# Editing a nanobody against an Aureispira SRPBCC domain-containing protein

The target was an SRPBCC domain-containing protein from an unclassified Aureispira.

Target sequence, possibly a single domain of the protein: MKSCHTQTIINAPISKVWAILTDFDRYPEWNPLVGKVWGTVKEGRIVFAHILPLKNVFPIQIISLKKQQKIVWKGTLLNASIMMGEHYYELKDLGNNQTELQHGERFSGWASQWLNGWMLTKLQDSYKYHNQKLKIIAEQGTL

Starting nanobody, numbered sequentially along the chain: QVQLQESGGGLVQAGGSLRLSCAASGNDFRKYPMGWYRQAPGKEREFVAAISSDGDTRYADSVKGRFTISRDNAKNTVYLQMNSLKPEDTAVYYCASAFGLYWGQGTQVTVSS

The predicted pose of the binder on its target:
Amino acid sequence: MKSCHTQTIINAPISKVWAILTDFDRYPEWNPLVGKVWGTVKEGRIVFAHILPLKNVFPIQIISLKKQQKIVWKGTLLNASIMMGEHYYELKDLGNNQTELQHGERFSGWASQWLNGWMLTKLQDSYKYHNQKLKIIAEQGTL
Amino acid sequence: QVQLQESGGGLVQAGGSLRLSCAASGNDFRKYPMGWYRQAPGKEREFVAAISSDGDTRYADSVKGRFTISRDNAKNTVYLQMNSLKPEDTAVYYCASAFGLYWGQGTQVTVSS
């Protein structure tokens, strides 16, 4: 299985981190990975999202949306048999106004076998950059 | 950033052959898988062939045994050798890099009966 995974400690309450992550209308203001989102964001629904590194709009299916716990969606780069990515955020309340963020993606489809270490490192770096932007807003900014 | 330019399309009789080329620019060509896709009028773009950075290949069932994908990393070029062409192979053929992150402009292949 090919995947990338990042972990970040955010010095902010889990409710604040969750509020930022679920304010999809404001993603274009800060989020370097996902811009505008069109549609109703609910479990099982398909929405359209501007994926900034890919410079295009993609349909994504909301798999899980559990308050202050996780957001999971999946989408295809080409078609599902070629490559599908399952993107996840997972939050844990550490106490002391600290939140643990797990942020990553798991890949499937026959082409996922061809994700090499260089490509996975680039993806992980872009996810780390996202996490830094989120951390700054959650720790210093207000909504 | 990768720019892709296809060439080698044209009109050919059924049973004939064509060789498509895709010239790539960019520092990281060798690190990306490359592929060929095609789109006939009124149809969805479909997978034809792909080659990994290590040279492993994959083909659509409709072209197995007739088409061969190859790459020359020194020339930053991907090729599609198309043999035993059929009218149903008529389409615009697109070169793609990095699982479809980068696309070329396309080259027309027309197979007459």
């Amino acid at each position: 299985m090919k995947s990338c995974h990042t972990q970040t400690i955010i010095n902010a309450p889990i409710s604040k981190v969750w509020a930022i992550l679920t304010d999809f209308d404001r993603y274009p203001e800060w989020n370097p990975l996902v811009g505008k989102v069109w549609g109703t964001v609910k479990e099982g629904r398909i929405v359209f999202a501007h994926i900034l590194p890919l410079k295009n709009v993609f349909p994504i299916q909301i798999i899980s949306l559990k308050k202050q716990q996780k957001i999971v969606w999946k989408g295809t780069l080409l078609n599902a048999s070629i490559m599908m990515g399952e993107h996840y955020y997972e939050l844990k309340d550490l106490g002391n106004n600290q939140t643990e963020l797990q942020h990553g993606e798991r890949f499937s489809g026959w082409a996922s076998q061809w994700l090499n270490g260089w490509m996975l490192t680039k993806l992980q770096d872009s996810y780390k950059y996202h996490n830094q932007k989120l951390k700054i807003i959650a720790e210093q900014g207000t909504l | 950033q990768v720019q892709l330019q296809e060439s080698g399309g044209g009109l050919v009789q059924a049973g004939g052959s064509l060789r498509l080329s895709c010239a790539a620019s960019g520092n990281d060509f060798r690190k990306y898988p490359m592929g060929w896709y095609r789109q006939a009028p009124g149809k969805e773009r479909e997978f034809v062939a792909a080659i990994s950075s290590d040279g492993d290949t994959r083909y659509a069932d409709s072209v197995k045994g007739r088409f061969t994908i190859s790459r020359d990393n020194a020339k930053n070029t991907v090729y599609l050798q198309m043999n035993s062409l059929k009218p149903e192979d008529t389409a615009v053929y697109y070169c793609a890099s990095a699982f479809g992150l980068y696309w070329g402009q396309g080259t027309q292949v027309t197979v007459s009966s």

All structures and binding effects described here were predicted by computation, and none was measured.

## 1. T57S/R58V/F99V

Checked in silico, T57S/R58V/F99V looked like a downgrade from the starting design, which remained the baseline. The binder's Phe99, in CDR3, had sat among the target's Leu77, Met83, Ala111, Trp114, Leu115 and Met119. In CDR2, Arg58 had lain against target Trp110 and Trp114, while Thr57 only grazed Trp114.

The variant could not be placed reliably on the target. Valine would fill much less of that hydrophobic patch than phenylalanine and would lack arginine's reach across the tryptophans, but no single edit could be blamed.

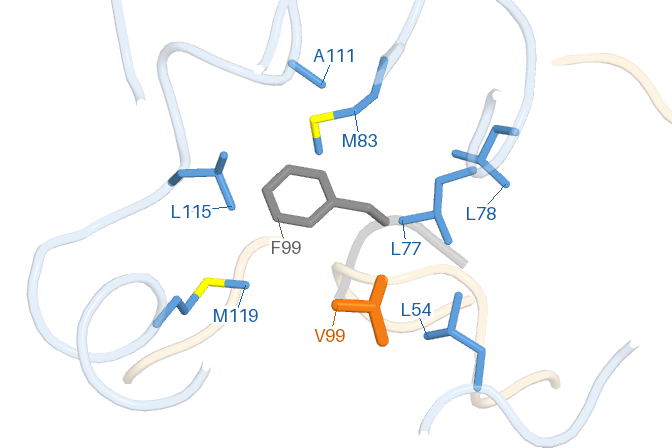
F99V overlaid on the baseline pose, with the old side chain gray, the new one orange and target residues, including Leu77, Met83, Leu115 and Met119, blue. Here and below, any dashes link polar atoms that lie close in one sampled model; only those that persist from model to model count as bonds in the text.

## 2. K31Y

The prediction was that K31Y strengthened binding, and this variant became the baseline. Like the lysine before it, Tyr31 in CDR1 made a backbone hydrogen bond to target Asn116 and rested against target Trp118. The new contact appeared in CDR2, where the binder's Ser53 also hydrogen-bonded to Asn116. An aromatic ring plausibly gave the tryptophan a broader, more rigid partner and helped the neighbouring loop settle into place.

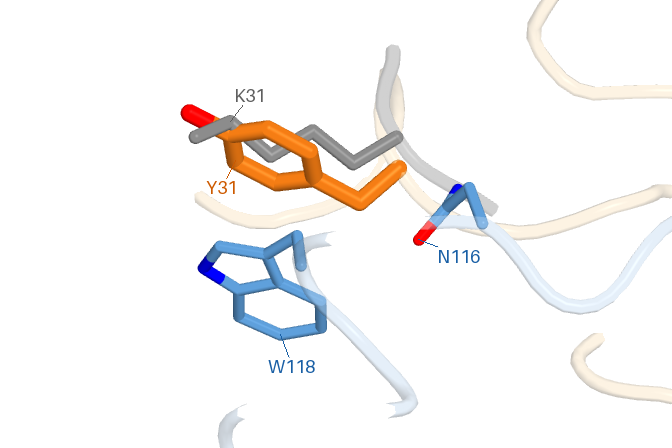
K31Y beside target Asn116 and Trp118.

## 3. Y31A

Y31A in the binder weakened predicted binding, so the tyrosine stayed. Alanine kept the backbone hydrogen bond to target Asn116 and still touched target Trp118. Elsewhere, binder Ser53 lost its bond to Asn116, while binder Ala50 gained a contact with target Trp110. This suggested that the nanobody sat a little differently without the ring, and that the added contact was poor compensation.

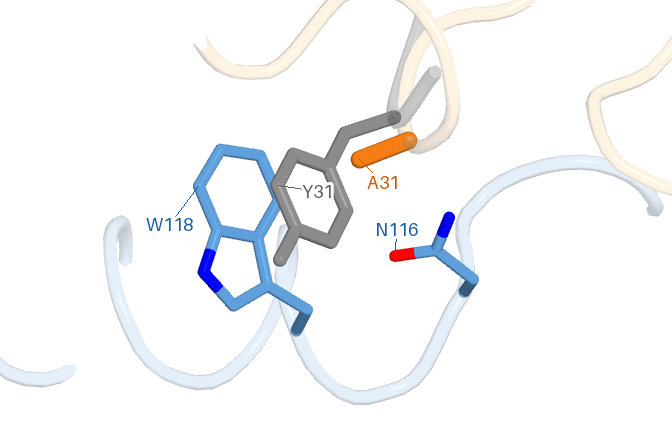
Y31A beside target Asn116 and Trp118.

## 4. G100Y

The computed binding outlook for G100Y was negative, and the edit was dropped. Gly100 in CDR3 had only brushed target Leu78, whereas the tyrosine leaned against target Leu77. That added contact did not explain the loss. Glycine permits backbone shapes that other residues resist, so the loop may have needed it to position the adjacent Phe99.

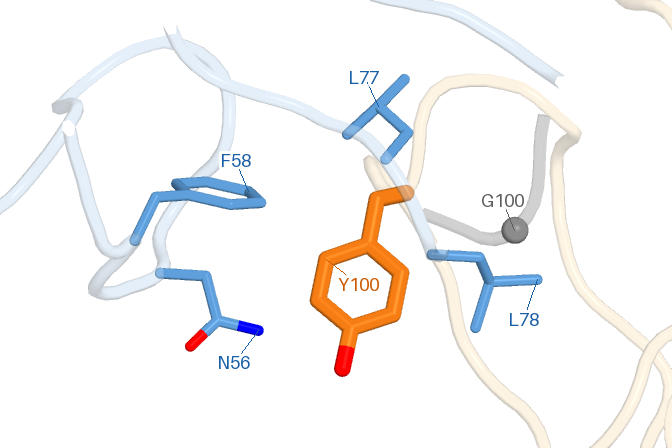
G100Y with target Asn56, Phe58, Leu77 and Leu78.

## 5. I51M/S53Q/D56Y

For I51M/S53Q/D56Y, the computation gave weaker binding, and the baseline held. All three edits fell in the binder's CDR2, where Ile51 had marginal contact with target Trp114, Asp56 lay against that same tryptophan, and Ser53 hydrogen-bonded to target Asn116.

No dependable bound arrangement emerged for the variant. Glutamine may have been too long to reproduce serine's bond, or tyrosine too bulky beside the tryptophan, but the effects could not be separated.

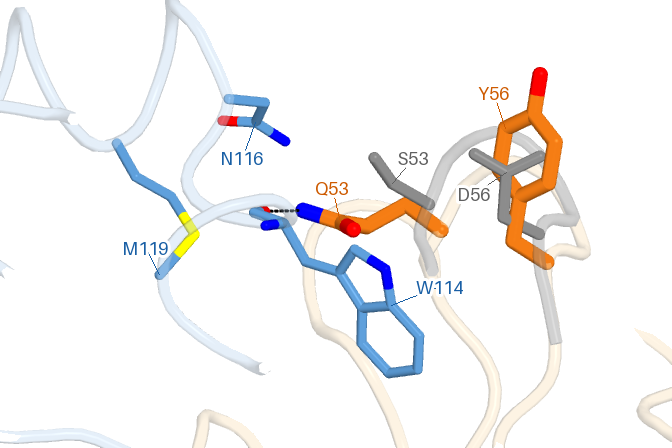
S53Q and D56Y with target Trp114, Asn116 and Met119.

## 6. A50S/R58K/L101K

When modelled, A50S/R58K/L101K looked like a severe downgrade and was discarded. In the baseline, the binder's Ala50 met target Trp114, its Arg58 spanned target Trp110 and Trp114, and its Leu101, in CDR3, touched target Leu54 and Leu77.

The variant's position was too uncertain to read new contacts from. Serine added a hydroxyl beside an aromatic face, and Lys101 brought a charge to a site lined by leucines. Either could have been costly, because polar groups give up water reluctantly when no partner awaits them.

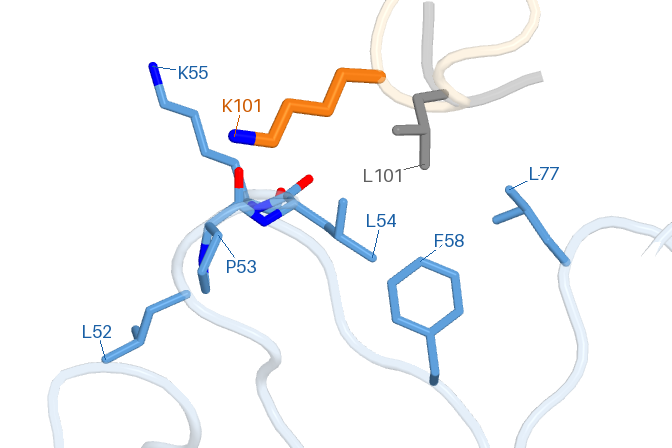
L101K overlaid on the baseline pose, near target Leu54, Lys55, Phe58 and Leu77.

## 7. D28E/D54E/L101A

D28E/D54E/L101A was predicted to strengthen binding, and all three edits entered the baseline. In CDR1, Glu28 kept the aspartate's contact with target Trp118 and, being one methylene longer, reached target Lys122 to form a salt bridge. Binder position 54, in CDR2, had no persistent target contact before or after. Binder Ala101 still touched target Leu54 but no longer reached Leu77, and the nanobody's Gln1 picked up a contact with target Lys55.

The salt bridge was an attractive explanation, but it was absent from later models, and D28E was never tried alone. The result did suggest that the binder could do without a large side chain at 101.

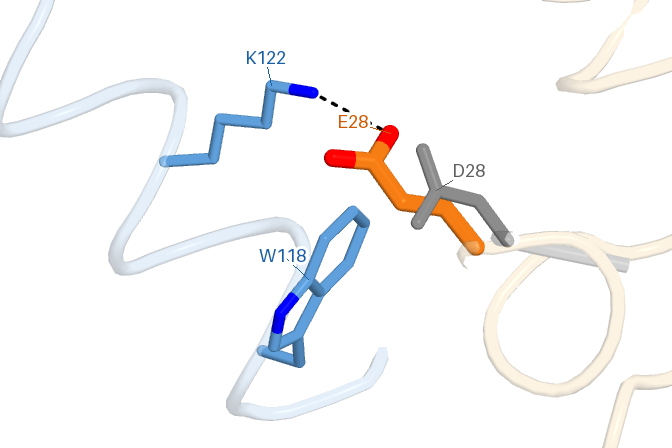
D28E with target Trp118 and Lys122.

## 8. R30K

R30K in the binder left predicted binding about where it was and was not carried forward. Neither arginine nor lysine at this CDR1 position made a lasting contact with the target. Exchanging one positive side chain for another presumably mattered little there, even right next to the binder's Tyr31.

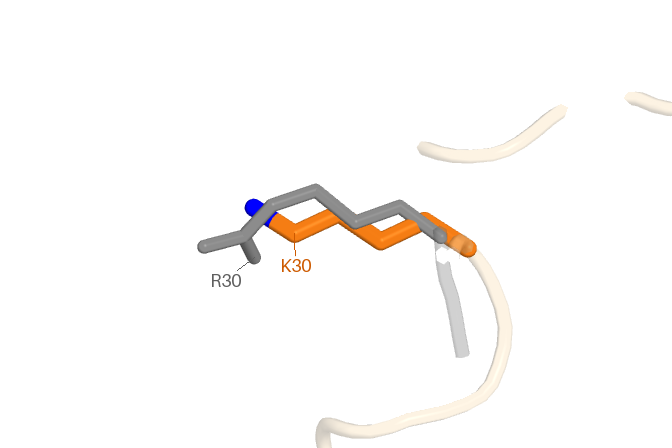
R30K, with no target residue near enough to be drawn.

## 9. R58K

The modelled outlook for R58K was neutral, so the baseline kept its arginine. Lysine lay against target Trp110 and Trp114 as arginine had, although binder Gln1 lost its contact with target Lys55. Both side chains offer a long aliphatic stem and a positive tip, which suit tryptophan rings. This tolerance, though seen on a newer baseline, made A50S or L101K the likelier source of trouble in variant 6.

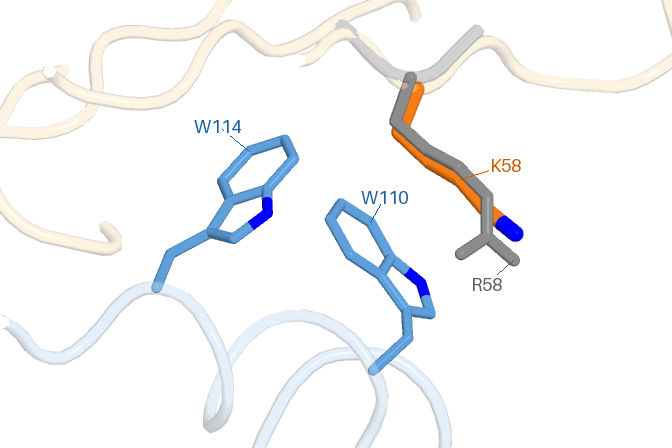
R58K with target Trp110 and Trp114.

## 10. M34T

Tighter binding was computed for M34T, which joined the baseline. Neither methionine nor threonine at this CDR1 position engaged the target consistently, and the only contact change was that binder Gln1 no longer rested on target Lys55. The contacts therefore did not account for the gain. This position usually points into a nanobody's core beneath CDR1, so a smaller, branched residue may have adjusted how the loop was presented.

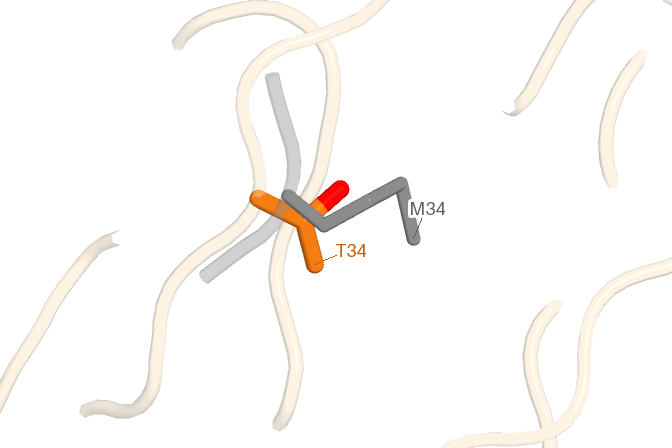
M34T, with no target residue close enough to appear.

## 11. Y31I

In silico, Y31I came out as a downgrade, and the baseline was unchanged. Isoleucine retained the backbone hydrogen bond to target Asn116 and the contact with target Trp118, but binder Ser53 again lost its bond to Asn116. Of lysine, alanine, isoleucine and tyrosine at binder position 31, only tyrosine came with that second bond. Hydrophobicity alone thus seemed insufficient, and tyrosine's shape or hydroxyl probably mattered.

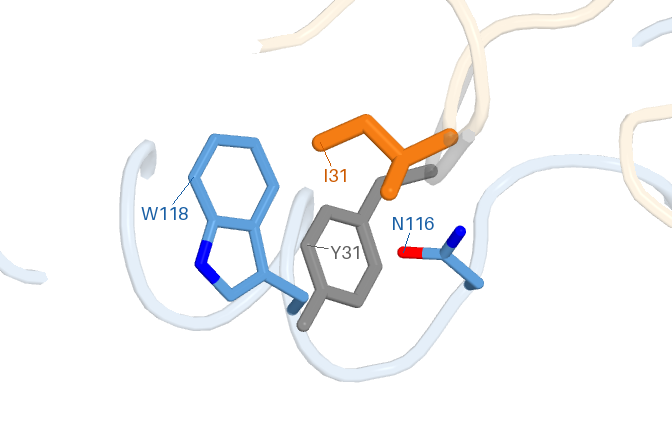
Y31I beside target Asn116 and Trp118.

## 12. T57Y

The prediction for T57Y was essentially unchanged binding, and threonine was retained. Despite its size, the tyrosine only skimmed target Trp114, just as threonine had. This CDR2 side chain probably pointed away from the tryptophan, leaving the added ring little to stack against.

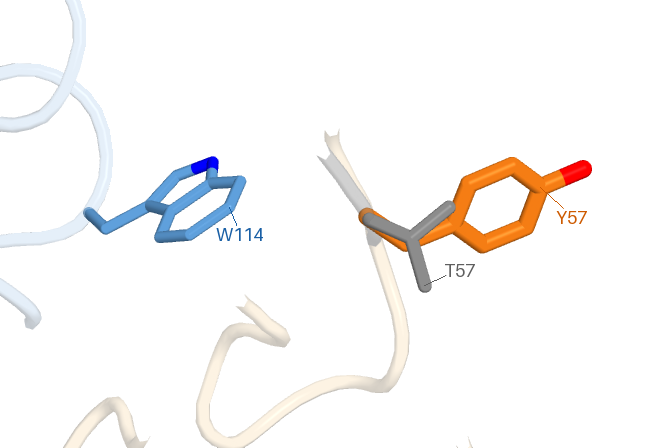
T57Y near target Trp114.

## 13. P33Y/R58I/A101M

P33Y/R58I/A101M in the binder sharply weakened predicted binding and was set aside. Pro33 in CDR1 had nestled against target Trp114 and Met119, binder Arg58 had covered target Trp110 and Trp114, and binder Ala101 had touched target Leu54.

The modelling did not settle on a convincing complex. Tyrosine may have overcrowded the compact proline site while loosening the loop, and isoleucine lacked the length and charge shared by arginine and lysine. Methionine seemed a weaker suspect, since leucine had fitted at 101 earlier, but none of these edits was tested alone.

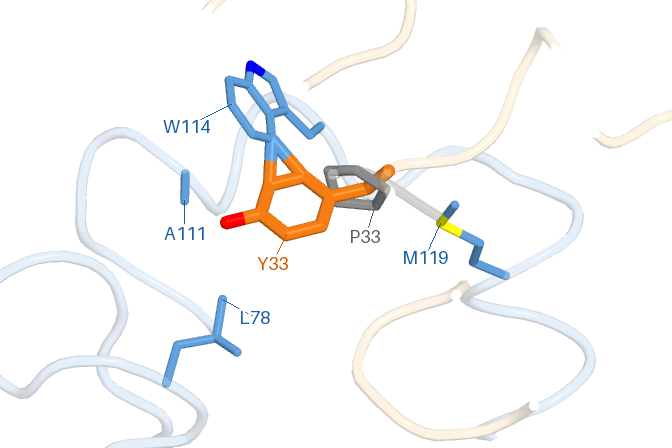
P33Y with target Leu78, Ala111, Trp114 and Met119.

## 14. E28L

For E28L, the predicted binding outlook was unfavorable, and glutamate stayed. Both side chains lay against target Trp118, and the baseline model no longer showed the salt bridge to target Lys122, so no lost contact explained the result. Glutamate may still have benefited from a looser attraction to that lysine, or simply suited a partly exposed site better than leucine did.

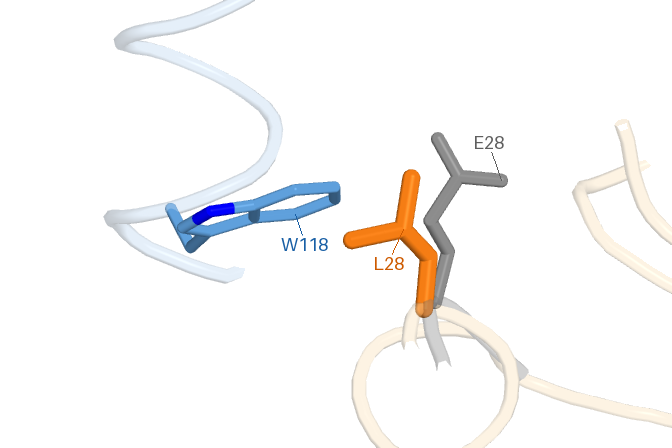
E28L beside target Trp118.

## 15. A50Q

Much weaker binding was computed for A50Q, and it was not kept. The methyl group of Ala50, at the start of CDR2, had sat directly against target Trp114. With glutamine there, the nanobody had no trustworthy placement on the target. Because this was a lone edit, the loss could be assigned to it, most plausibly because a longer, polar side chain had no room beside the tryptophan.

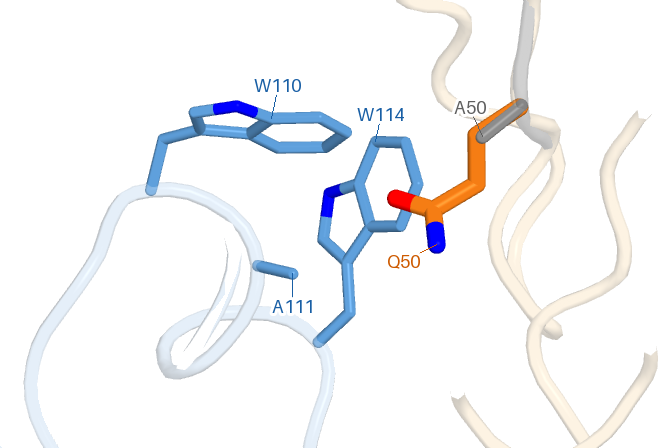
A50Q overlaid on the baseline pose, with target Trp110, Ala111 and Trp114.

## The resulting design

The best design carried D28E/K31Y/M34T/D54E/L101A. It was predicted to bind far better than the starting nanobody, although confidence in its modelled interface was only moderate.

Final sequence: QVQLQESGGGLVQAGGSLRLSCAASGNEFRYYPTGWYRQAPGKEREFVAAISSEGDTRYADSVKGRFTISRDNAKNTVYLQMNSLKPEDTAVYYCASAFGAYWGQGTQVTVSS

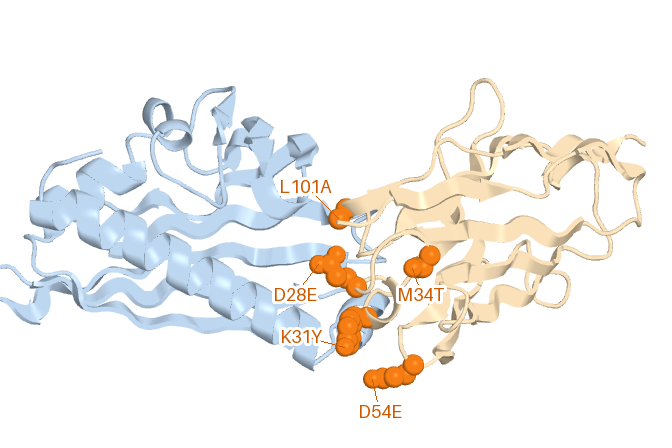
The whole final complex, with the target pale blue, the binder pale orange and the side chains that differ from the start shown as orange spheres.

## What this target wanted from a binder

The predictions favored a close fit to a largely hydrophobic surface built around the target's Trp110, Trp114 and Trp118. On the binder, Phe99 covered target Leu77, Met83, Ala111, Leu115 and Met119, while Tyr32 and Pro33 together met target Trp114, Trp118 and Met119. The framework contributed too, with Tyr37 and Trp103 against target Leu78, Phe47 against target Ile82 and Trp110, and Gln1 hydrogen-bonded to target Lys55 in the final model. The binder's Phe99 and Pro33 looked worth preserving, though they were changed only alongside other edits.

Beside target Trp118, the predictions preferred glutamate to leucine at binder position 28, and tyrosine over every alternative tried at 31, accompanied by the hydrogen bond from binder Ser53 to target Asn116. Around target Trp114, which binder Ser52 and Asp56 also lined, they favored a small alanine at 50 and accepted either arginine or lysine at 58. Elsewhere in the binder, glycine was preferred to tyrosine at 100, alanine sufficed at 101, and threonine at 34 helped without a steady contact.

The clearest things to avoid, by these predictions, were a long polar side chain at binder position 50, a bulky ring at 100 and the loss of Tyr31. Combined edits argued more tentatively against shrinking the binder's Phe99, enlarging its Pro33, Ser53 or Asp56, shortening its Arg58 to a branched hydrophobic residue, or placing a charge at 101. Hydrophobic as this target surface was, the predictions rewarded added bulk only where it appeared to fit.